# Shaping a minibinder for a Pedobacter response regulator

A proline sits between a lysine and a phenylalanine in a surface loop of our target, a response regulator from Pedobacter, or possibly one domain of it. Around that proline lies our site, a mixture of hydrophobic and acidic side chains.

Here is the target: MMEKRILVVDNDDEMGDLFKEIFNDGSYTIFFHEETDDVFELIKAHDPHVIVLDYNLNGTNGGELCRQIKQNSEVSDIPVILFSGFPKAIYAAENYGYDAFIEKPFDIDEIKETIDTQIDRSTL

And here is our 93-residue starting binder: ESRAERLYKRLMRVQMRDLREKIRDYRREHPDELDDEDAEAIAEALALLADDDDDSDDAIQALVAALLKLYEELGNDSFYRAAQKIMRAYARR

Backbone model:
């Protein structure tokens, strides 16, 4: 049975627990980090099927991390979901290369559908 | 109270806390980009906000009112969409 690995980088530590509650059917593994100095180290460590990045991160923004991922051909095919920054929400004009974005606040159905869609797109 | 109801409440509380923090930080993080009218609107919106952990009906309505006021004064659609999402999530309770 295929395990679905979700890497989440979000500076709100309750978000990690929330993701584990939302995706609590035994099919998913959540890897949560509040920050990262090197997103490629996290990708290497966890081999994720989808990456969720909060826009507002300490020391950088999630859009720039997304751009780094998408510029590296070895990992650029991993779907990246970007949480919008509030109130500086992504106005659709920013070209970070994300595969989907979710504007905060969001509901449970929105995040489940988005993650499942992106995982389905990335499988052969 | 079902598991789904607890999860919706927890998510709502976490996101309301984040919104209140971002409204408070907005004024601090953009001091040179706001004219006097914008700063006044933010101060008025802040005065409406309840404590961070308050998830009562009154606190939710206060957050919605603050978001709508910021939308009217600053024009950023993010405030309006956030207010709509909070209202919809609350109506499901």

Every structure and outcome we discuss is a computational prediction, with no experiment behind it.

The binder approaches mainly through helices 1 and 4. We compare each design with the parent sequence, meaning the best so far. Replaced residues always belong to the binder, and the partners they touch belong to the target.

## Arg17Tyr and Ala82Ile

Arg17, in helix 1, forms salt bridges with Asp12 and Glu14, while Ala82, in helix 4, rests against Phe86 and Pro105. Predicted affinity decreases sharply. No reliable complex emerges, perhaps because tyrosine lacks the charge or isoleucine needs too much room.

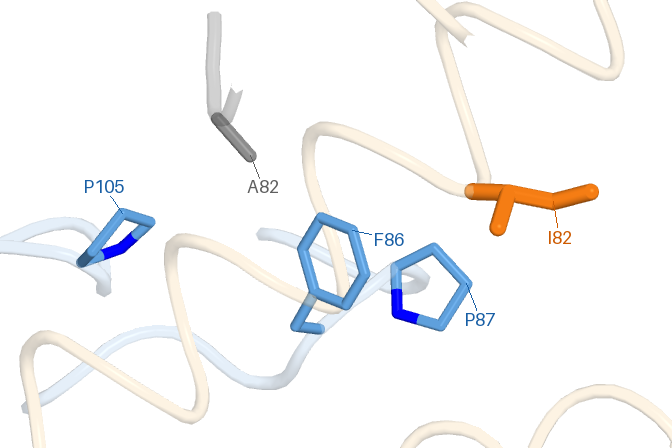
Ala82Ile, overlaid on the parent pose near Phe86 and Pro105, with the old side chain gray, the new one orange and target residues blue. Dashes in these pictures mark polar contacts in a single prediction; the text counts only contacts that most of the models share.

## Val14Asn, Asp18Tyr and Lys22Leu

Along helix 1, Val14 contacts Glu14 and Leu18, Asp18 grazes Lys104, and Lys22 lies against Phe86. This design scores far below the parent sequence, and its placement is uncertain. Polar asparagine may suit the target's Leu18 poorly, though we cannot single it out.

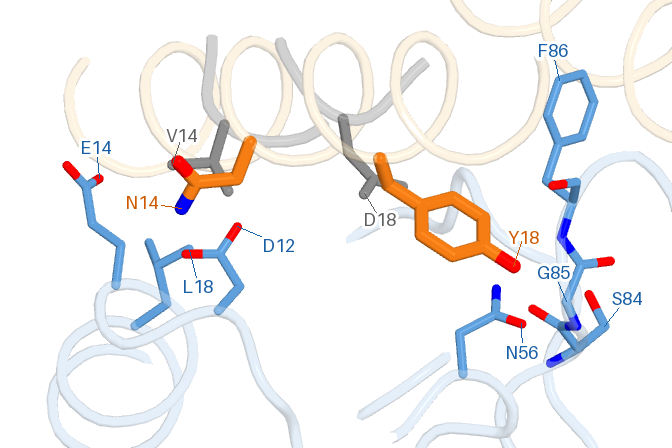
Val14Asn and Asp18Tyr, overlaid on the parent pose near target Glu14, Leu18 and Phe86.

## Arg3Leu and Asn76Tyr

Arg3 makes a salt bridge and a backbone hydrogen bond with Glu21. Asn76, in a loop, hydrogen-bonds to the Pro87 backbone. The pair is predicted to be severely damaging. Without a dependable pose, lost polar contacts and tyrosine's bulk both remain suspects.

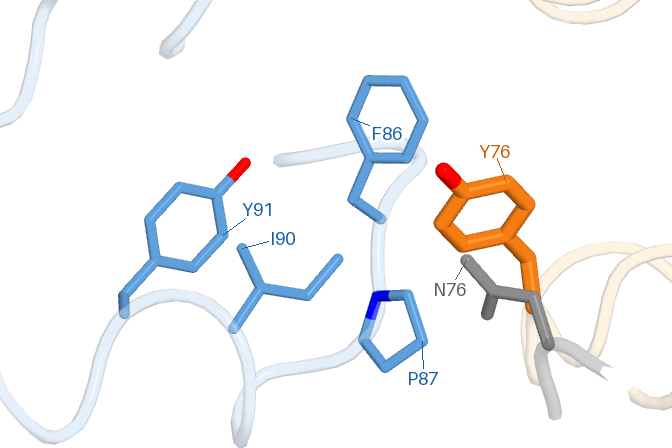
Asn76Tyr beside target Phe86, Pro87 and Tyr91.

## Tyr8Val and Arg17Gln

Tyr8 leans on Ile108 from helix 1, and Arg17 pairs with Asp12 and Glu14. The modelled interface deteriorates badly, leaving no trustworthy arrangement. Both designs that neutralize position 17 fare alike, suggesting its charge matters, although each carries another replacement.

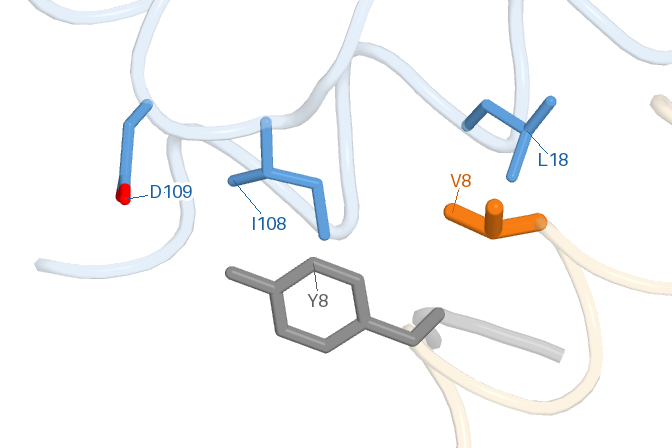
Tyr8Val, overlaid on the parent pose near target Leu18 and Ile108.

## Arg10Ala and Gln15Asn

Arg10 pairs with Asp17 and touches Leu18. Gln15 lies over Pro105 and Phe106, hydrogen-bonding to the latter's backbone. We see a large decrease in predicted affinity and no convincing pose. The shorter side chains plausibly cannot reach these partners.

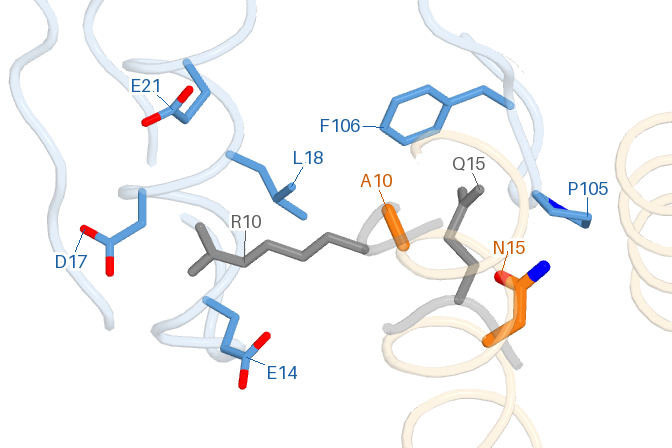
Arg10Ala and Gln15Asn, overlaid on the parent pose near target Asp17, Leu18 and Phe106.

## Ser78Ile and Ile86Thr

In helix 4, Ser78 nestles against Phe86 and Pro87 and hydrogen-bonds to the proline's backbone. The binder's Ile86 has no consistent partner. The design scores well below its parent, with docking unresolved. Isoleucine may crowd the target loop, or threonine may destabilize the binder's helix.

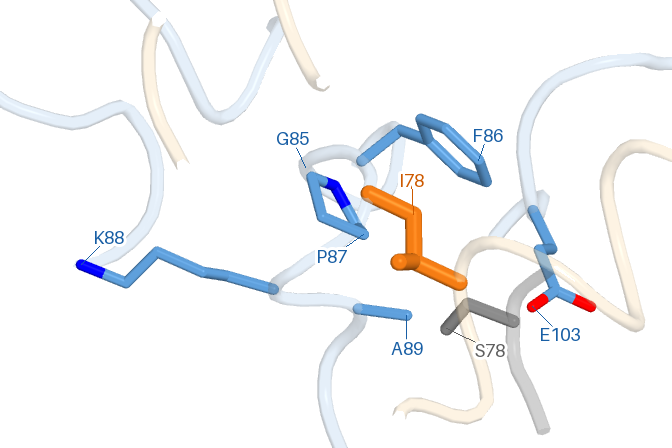
Ser78Ile, overlaid on the parent pose near target Phe86, Pro87 and Glu103.

## Lys22Met and Asp25His

Lys22 touches Phe86, while Asp25, farther along helix 1, has no regular contact. Predicted affinity increases greatly, and this becomes the parent sequence. Met22 now meets Gly85, and His25 covers Phe86. Elsewhere, binder Arg13 gains a salt bridge to Glu14, while a few packing contacts shift. A flexible nonpolar chain and a ring probably suit this uncharged patch, but their contributions are inseparable.

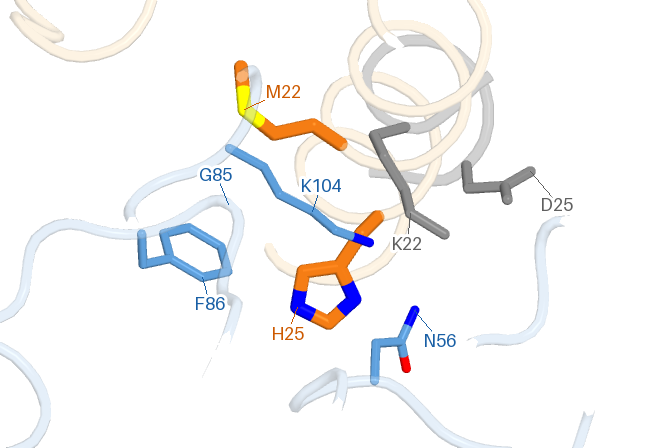
Lys22Met and Asp25His beside target Gly85 and Phe86.

## Val14Ala and Arg92Tyr

Val14 now touches Glu14, Leu18 and Phe106. Arg92, in helix 4, forms salt bridges with Asp107 and Asp109. These replacements are predicted to be highly damaging. No credible pose remains, possibly because they sacrifice hydrophobic packing and charge pairing together.

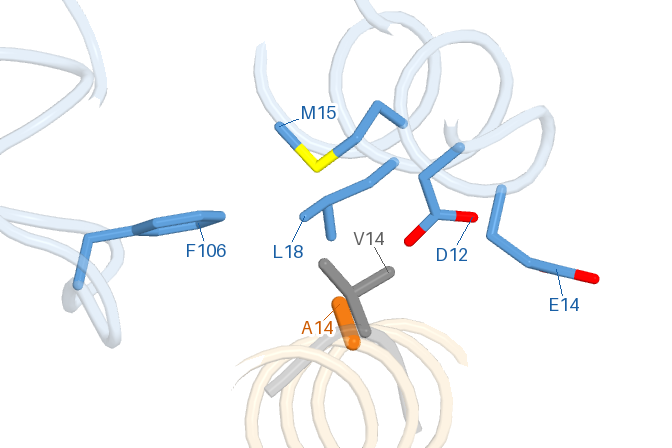
Val14Ala beside target Glu14, Leu18 and Phe106.

## Leu7Ile and Arg92Leu

Leu7 rests on Glu21 and Ile108 from helix 1, and Arg92 pairs with Asp107 and Asp109. The modelled interface deteriorates markedly. Ile7 keeps its partners and adds Ile22, but Leu92 loses hold of the target. The missing salt bridges are the likelier cause, consistent with the tyrosine design.

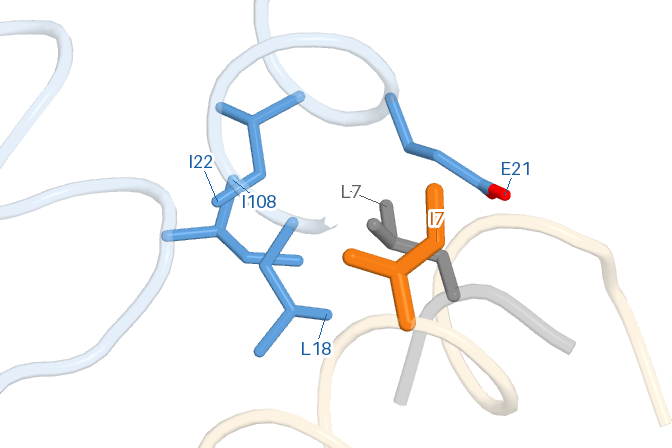
Leu7Ile beside target Glu21, Ile22 and Ile108.

## Gln15Met and Leu19Val

Both helix 1 residues touch Pro105, and Gln15 also hydrogen-bonds to the Phe106 backbone. The combination is predicted to be advantageous, so we carry it forward. Both new side chains keep the proline contact, while the hydrogen bond disappears. Nonpolar packing may compensate, but the contacts do not clearly explain the gain.

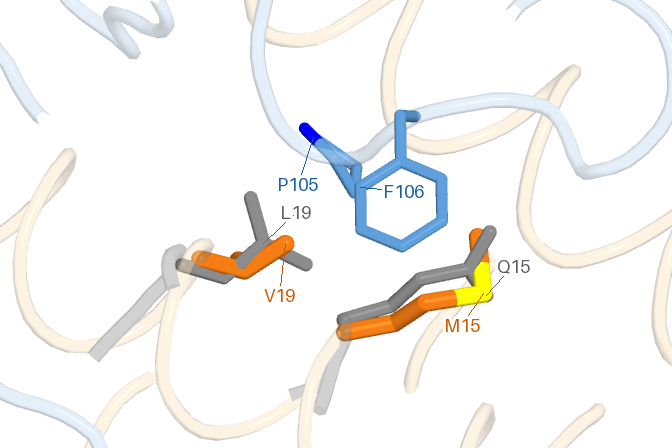
Gln15Met and Leu19Val beside target Pro105 and Phe106.

## Leu7Trp, Val14Phe and Met15Val

Leu7 contacts Ile108 and makes a backbone hydrogen bond to Glu21. Val14 touches the target's Glu14, Met15 and Leu18, while the binder's Met15 covers Pro105. Predicted affinity decreases steeply, and the binder finds no settled position. The aromatic rings may overfill the interface, or valine may fall short of the proline.

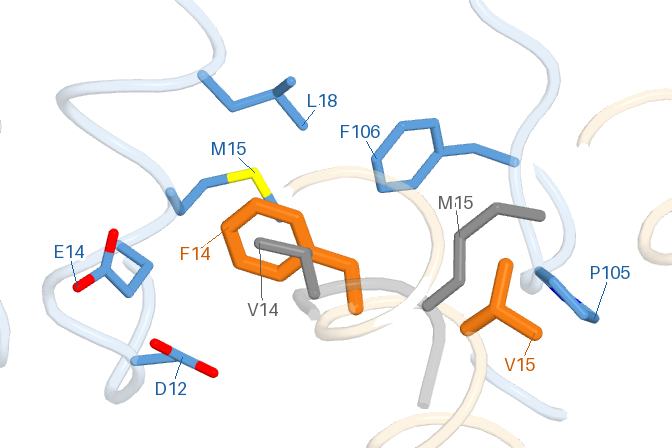
Val14Phe and Met15Val beside target Leu18, Pro105 and Phe106.

## Met15Asp and Ala82Asn

Met15 and Ala82 meet Pro105 from different helices. The result scores far below the parent sequence and yields no dependable complex. Short polar groups probably cover the proline poorly, and the target's nearby acids may repel aspartate.

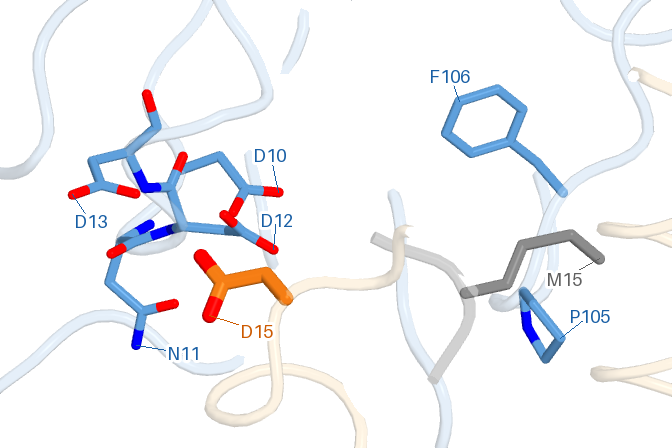
Met15Asp, overlaid on the parent pose near target Asp12, Pro105 and Phe106.

## Leu11Phe and Lys85Arg

Leu11, in helix 1, contacts Leu18 and Ile108. Lys85, in helix 4, touches Pro105 and Phe106 and hydrogen-bonds to the backbones of Glu103 and Pro105. The modelled interface deteriorates. Phe11 adds Phe106 and Asp107, but Arg85 retains only the proline. Lysine's compact tip may fit these backbone oxygens better.

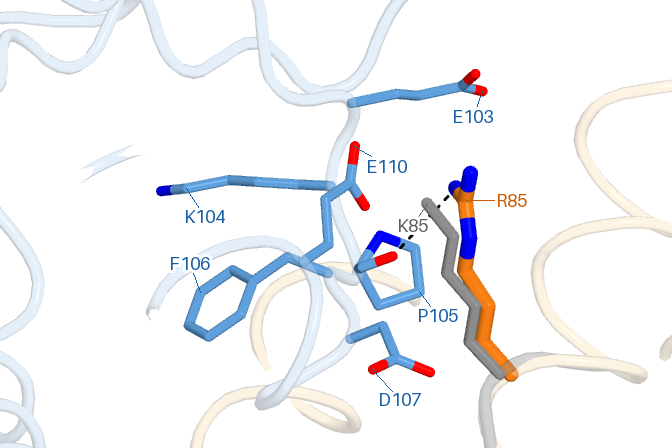
Lys85Arg beside target Glu103, Pro105 and Phe106.

## Arg6His and Ser78Lys

Arg6, in helix 1, merely brushes Glu21, while Ser78 now hydrogen-bonds to Glu103. Predicted affinity decreases. His6 remains peripheral, and Lys78 scarcely meets Glu103. An opposite charge apparently cannot substitute for a well-placed hydroxyl here.

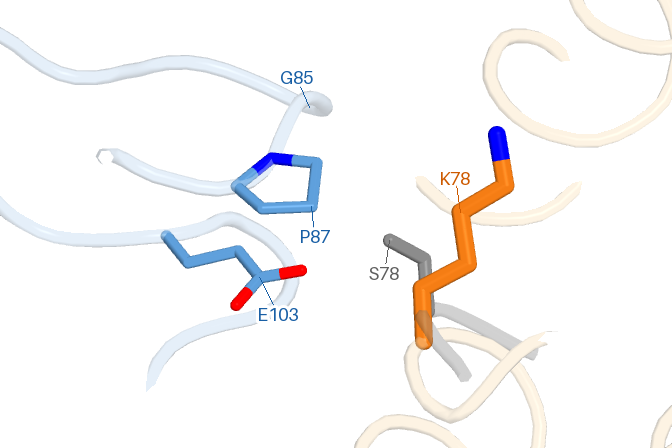
Ser78Lys beside target Pro87 and Glu103.

## Arg10Lys and Ala82Lys

Arg10 now touches Leu18 and forms salt bridges with Glu14, Asp17 and Glu21. Ala82 sits on Pro105. The change is predicted to be damaging. Lys82 gains a salt bridge to Glu103 and hydrogen bonds to the Gly85 and Lys104 backbones, but Lys10 loses its salt bridges. Arginine's broad tip probably serves that acidic cluster better.

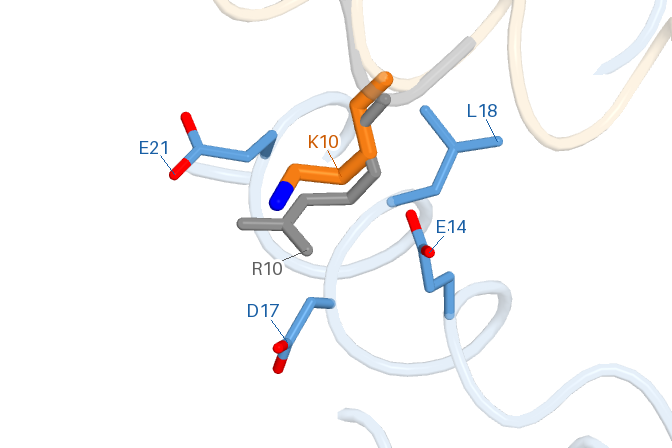
Arg10Lys beside target Glu14, Asp17 and Glu21.

## Arg3Ala, Met16Lys and Asp18Gln

In helix 1, Arg3 now touches Asn24, and Met16 has no lasting partner. Asp18 contacts Pro105 and pairs with Lys104, but lies near the similarly charged Asp12. The modelled interface improves, giving us a new parent sequence. Ala3 and Lys16 make no persistent contact, while Gln18 lies along Lys104, Pro105 and Phe106, hydrogen-bonding to the Phe106 backbone. That bond and relief from repulsion may help, though glutamine is not tested alone.

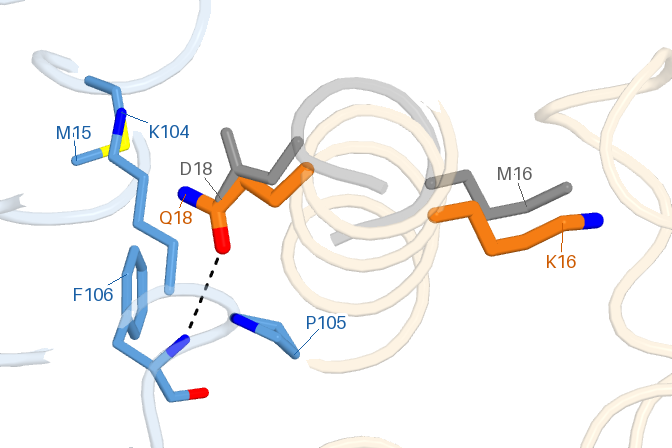
Asp18Gln and Met16Lys, shown with target Lys104, Pro105 and Phe106.

## Gln18Tyr and Ser78Val

Gln18 lies along the Pro105 loop and hydrogen-bonds to the Phe106 backbone, while Ser78 bonds to Glu103. This design scores below the parent sequence. Tyr18 keeps the loop packing and reaches the target's Met15, but trades its backbone bond for one to Asp10. Val78 hardly touches Glu103, and binder Lys85 loses a salt bridge to Glu110. Those polar losses may outweigh the added packing.

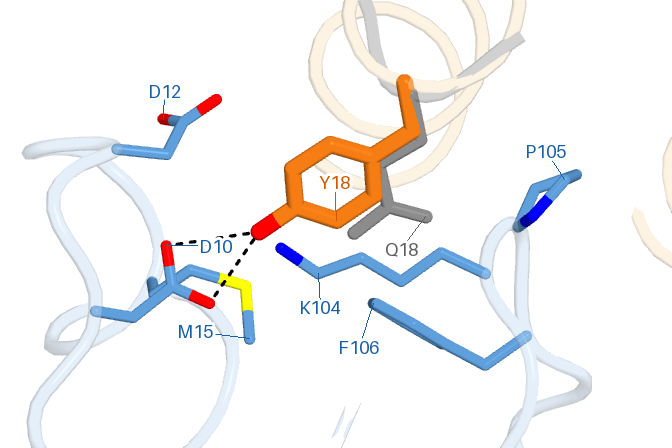
Gln18Tyr beside target Asp10, Met15 and Phe106.

## What this target wants from a binder

Our best design combines Lys22Met, Asp25His, Gln15Met, Leu19Val, Arg3Ala, Met16Lys and Asp18Gln. It scores far above the start, with a confidently modelled interface.

Its sequence is: ESAAERLYKRLMRVMKRQVREMIRHYRREHPDELDDEDAEAIAEALALLADDDDDSDDAIQALVAALLKLYEELGNDSFYRAAQKIMRAYARR

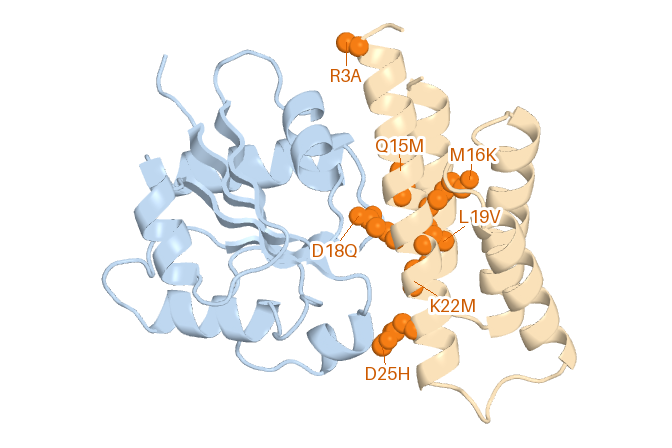
The final complex, with the target pale blue, the binder pale orange and side chains that differ from the start as orange spheres.

Since replacements always come in groups, advice about individual positions is inference. The predictions favor a nonpolar center of modest side chains: binder Leu7, Leu11 and Val14 over the target's Leu18, Phe106 and Ile108, and binder Met15, Val19 and Ala82 around Pro105. They also favor methionine at 22, paired with a histidine at 25 that covers the target's Phe86.

Around that center, they favor positive charge: binder Arg10, Arg13 and Arg17 facing the acids from Asp12 to Glu21, and Arg81, Arg88 and Arg92 facing Glu103, Asp107 and Asp109. Hydrogen bonds come from binder Gln18 to the Phe106 backbone, Ser78 to Glu103, and Lys85 to the Glu103 and Pro105 backbones.

The predictions argue against removing arginine at 10, 17 or 92, enlarging 78 or 82, changing the size or polarity of Val14, and placing acids at 15 or 18. Added contacts, even from an aromatic ring, do not by themselves raise predicted affinity.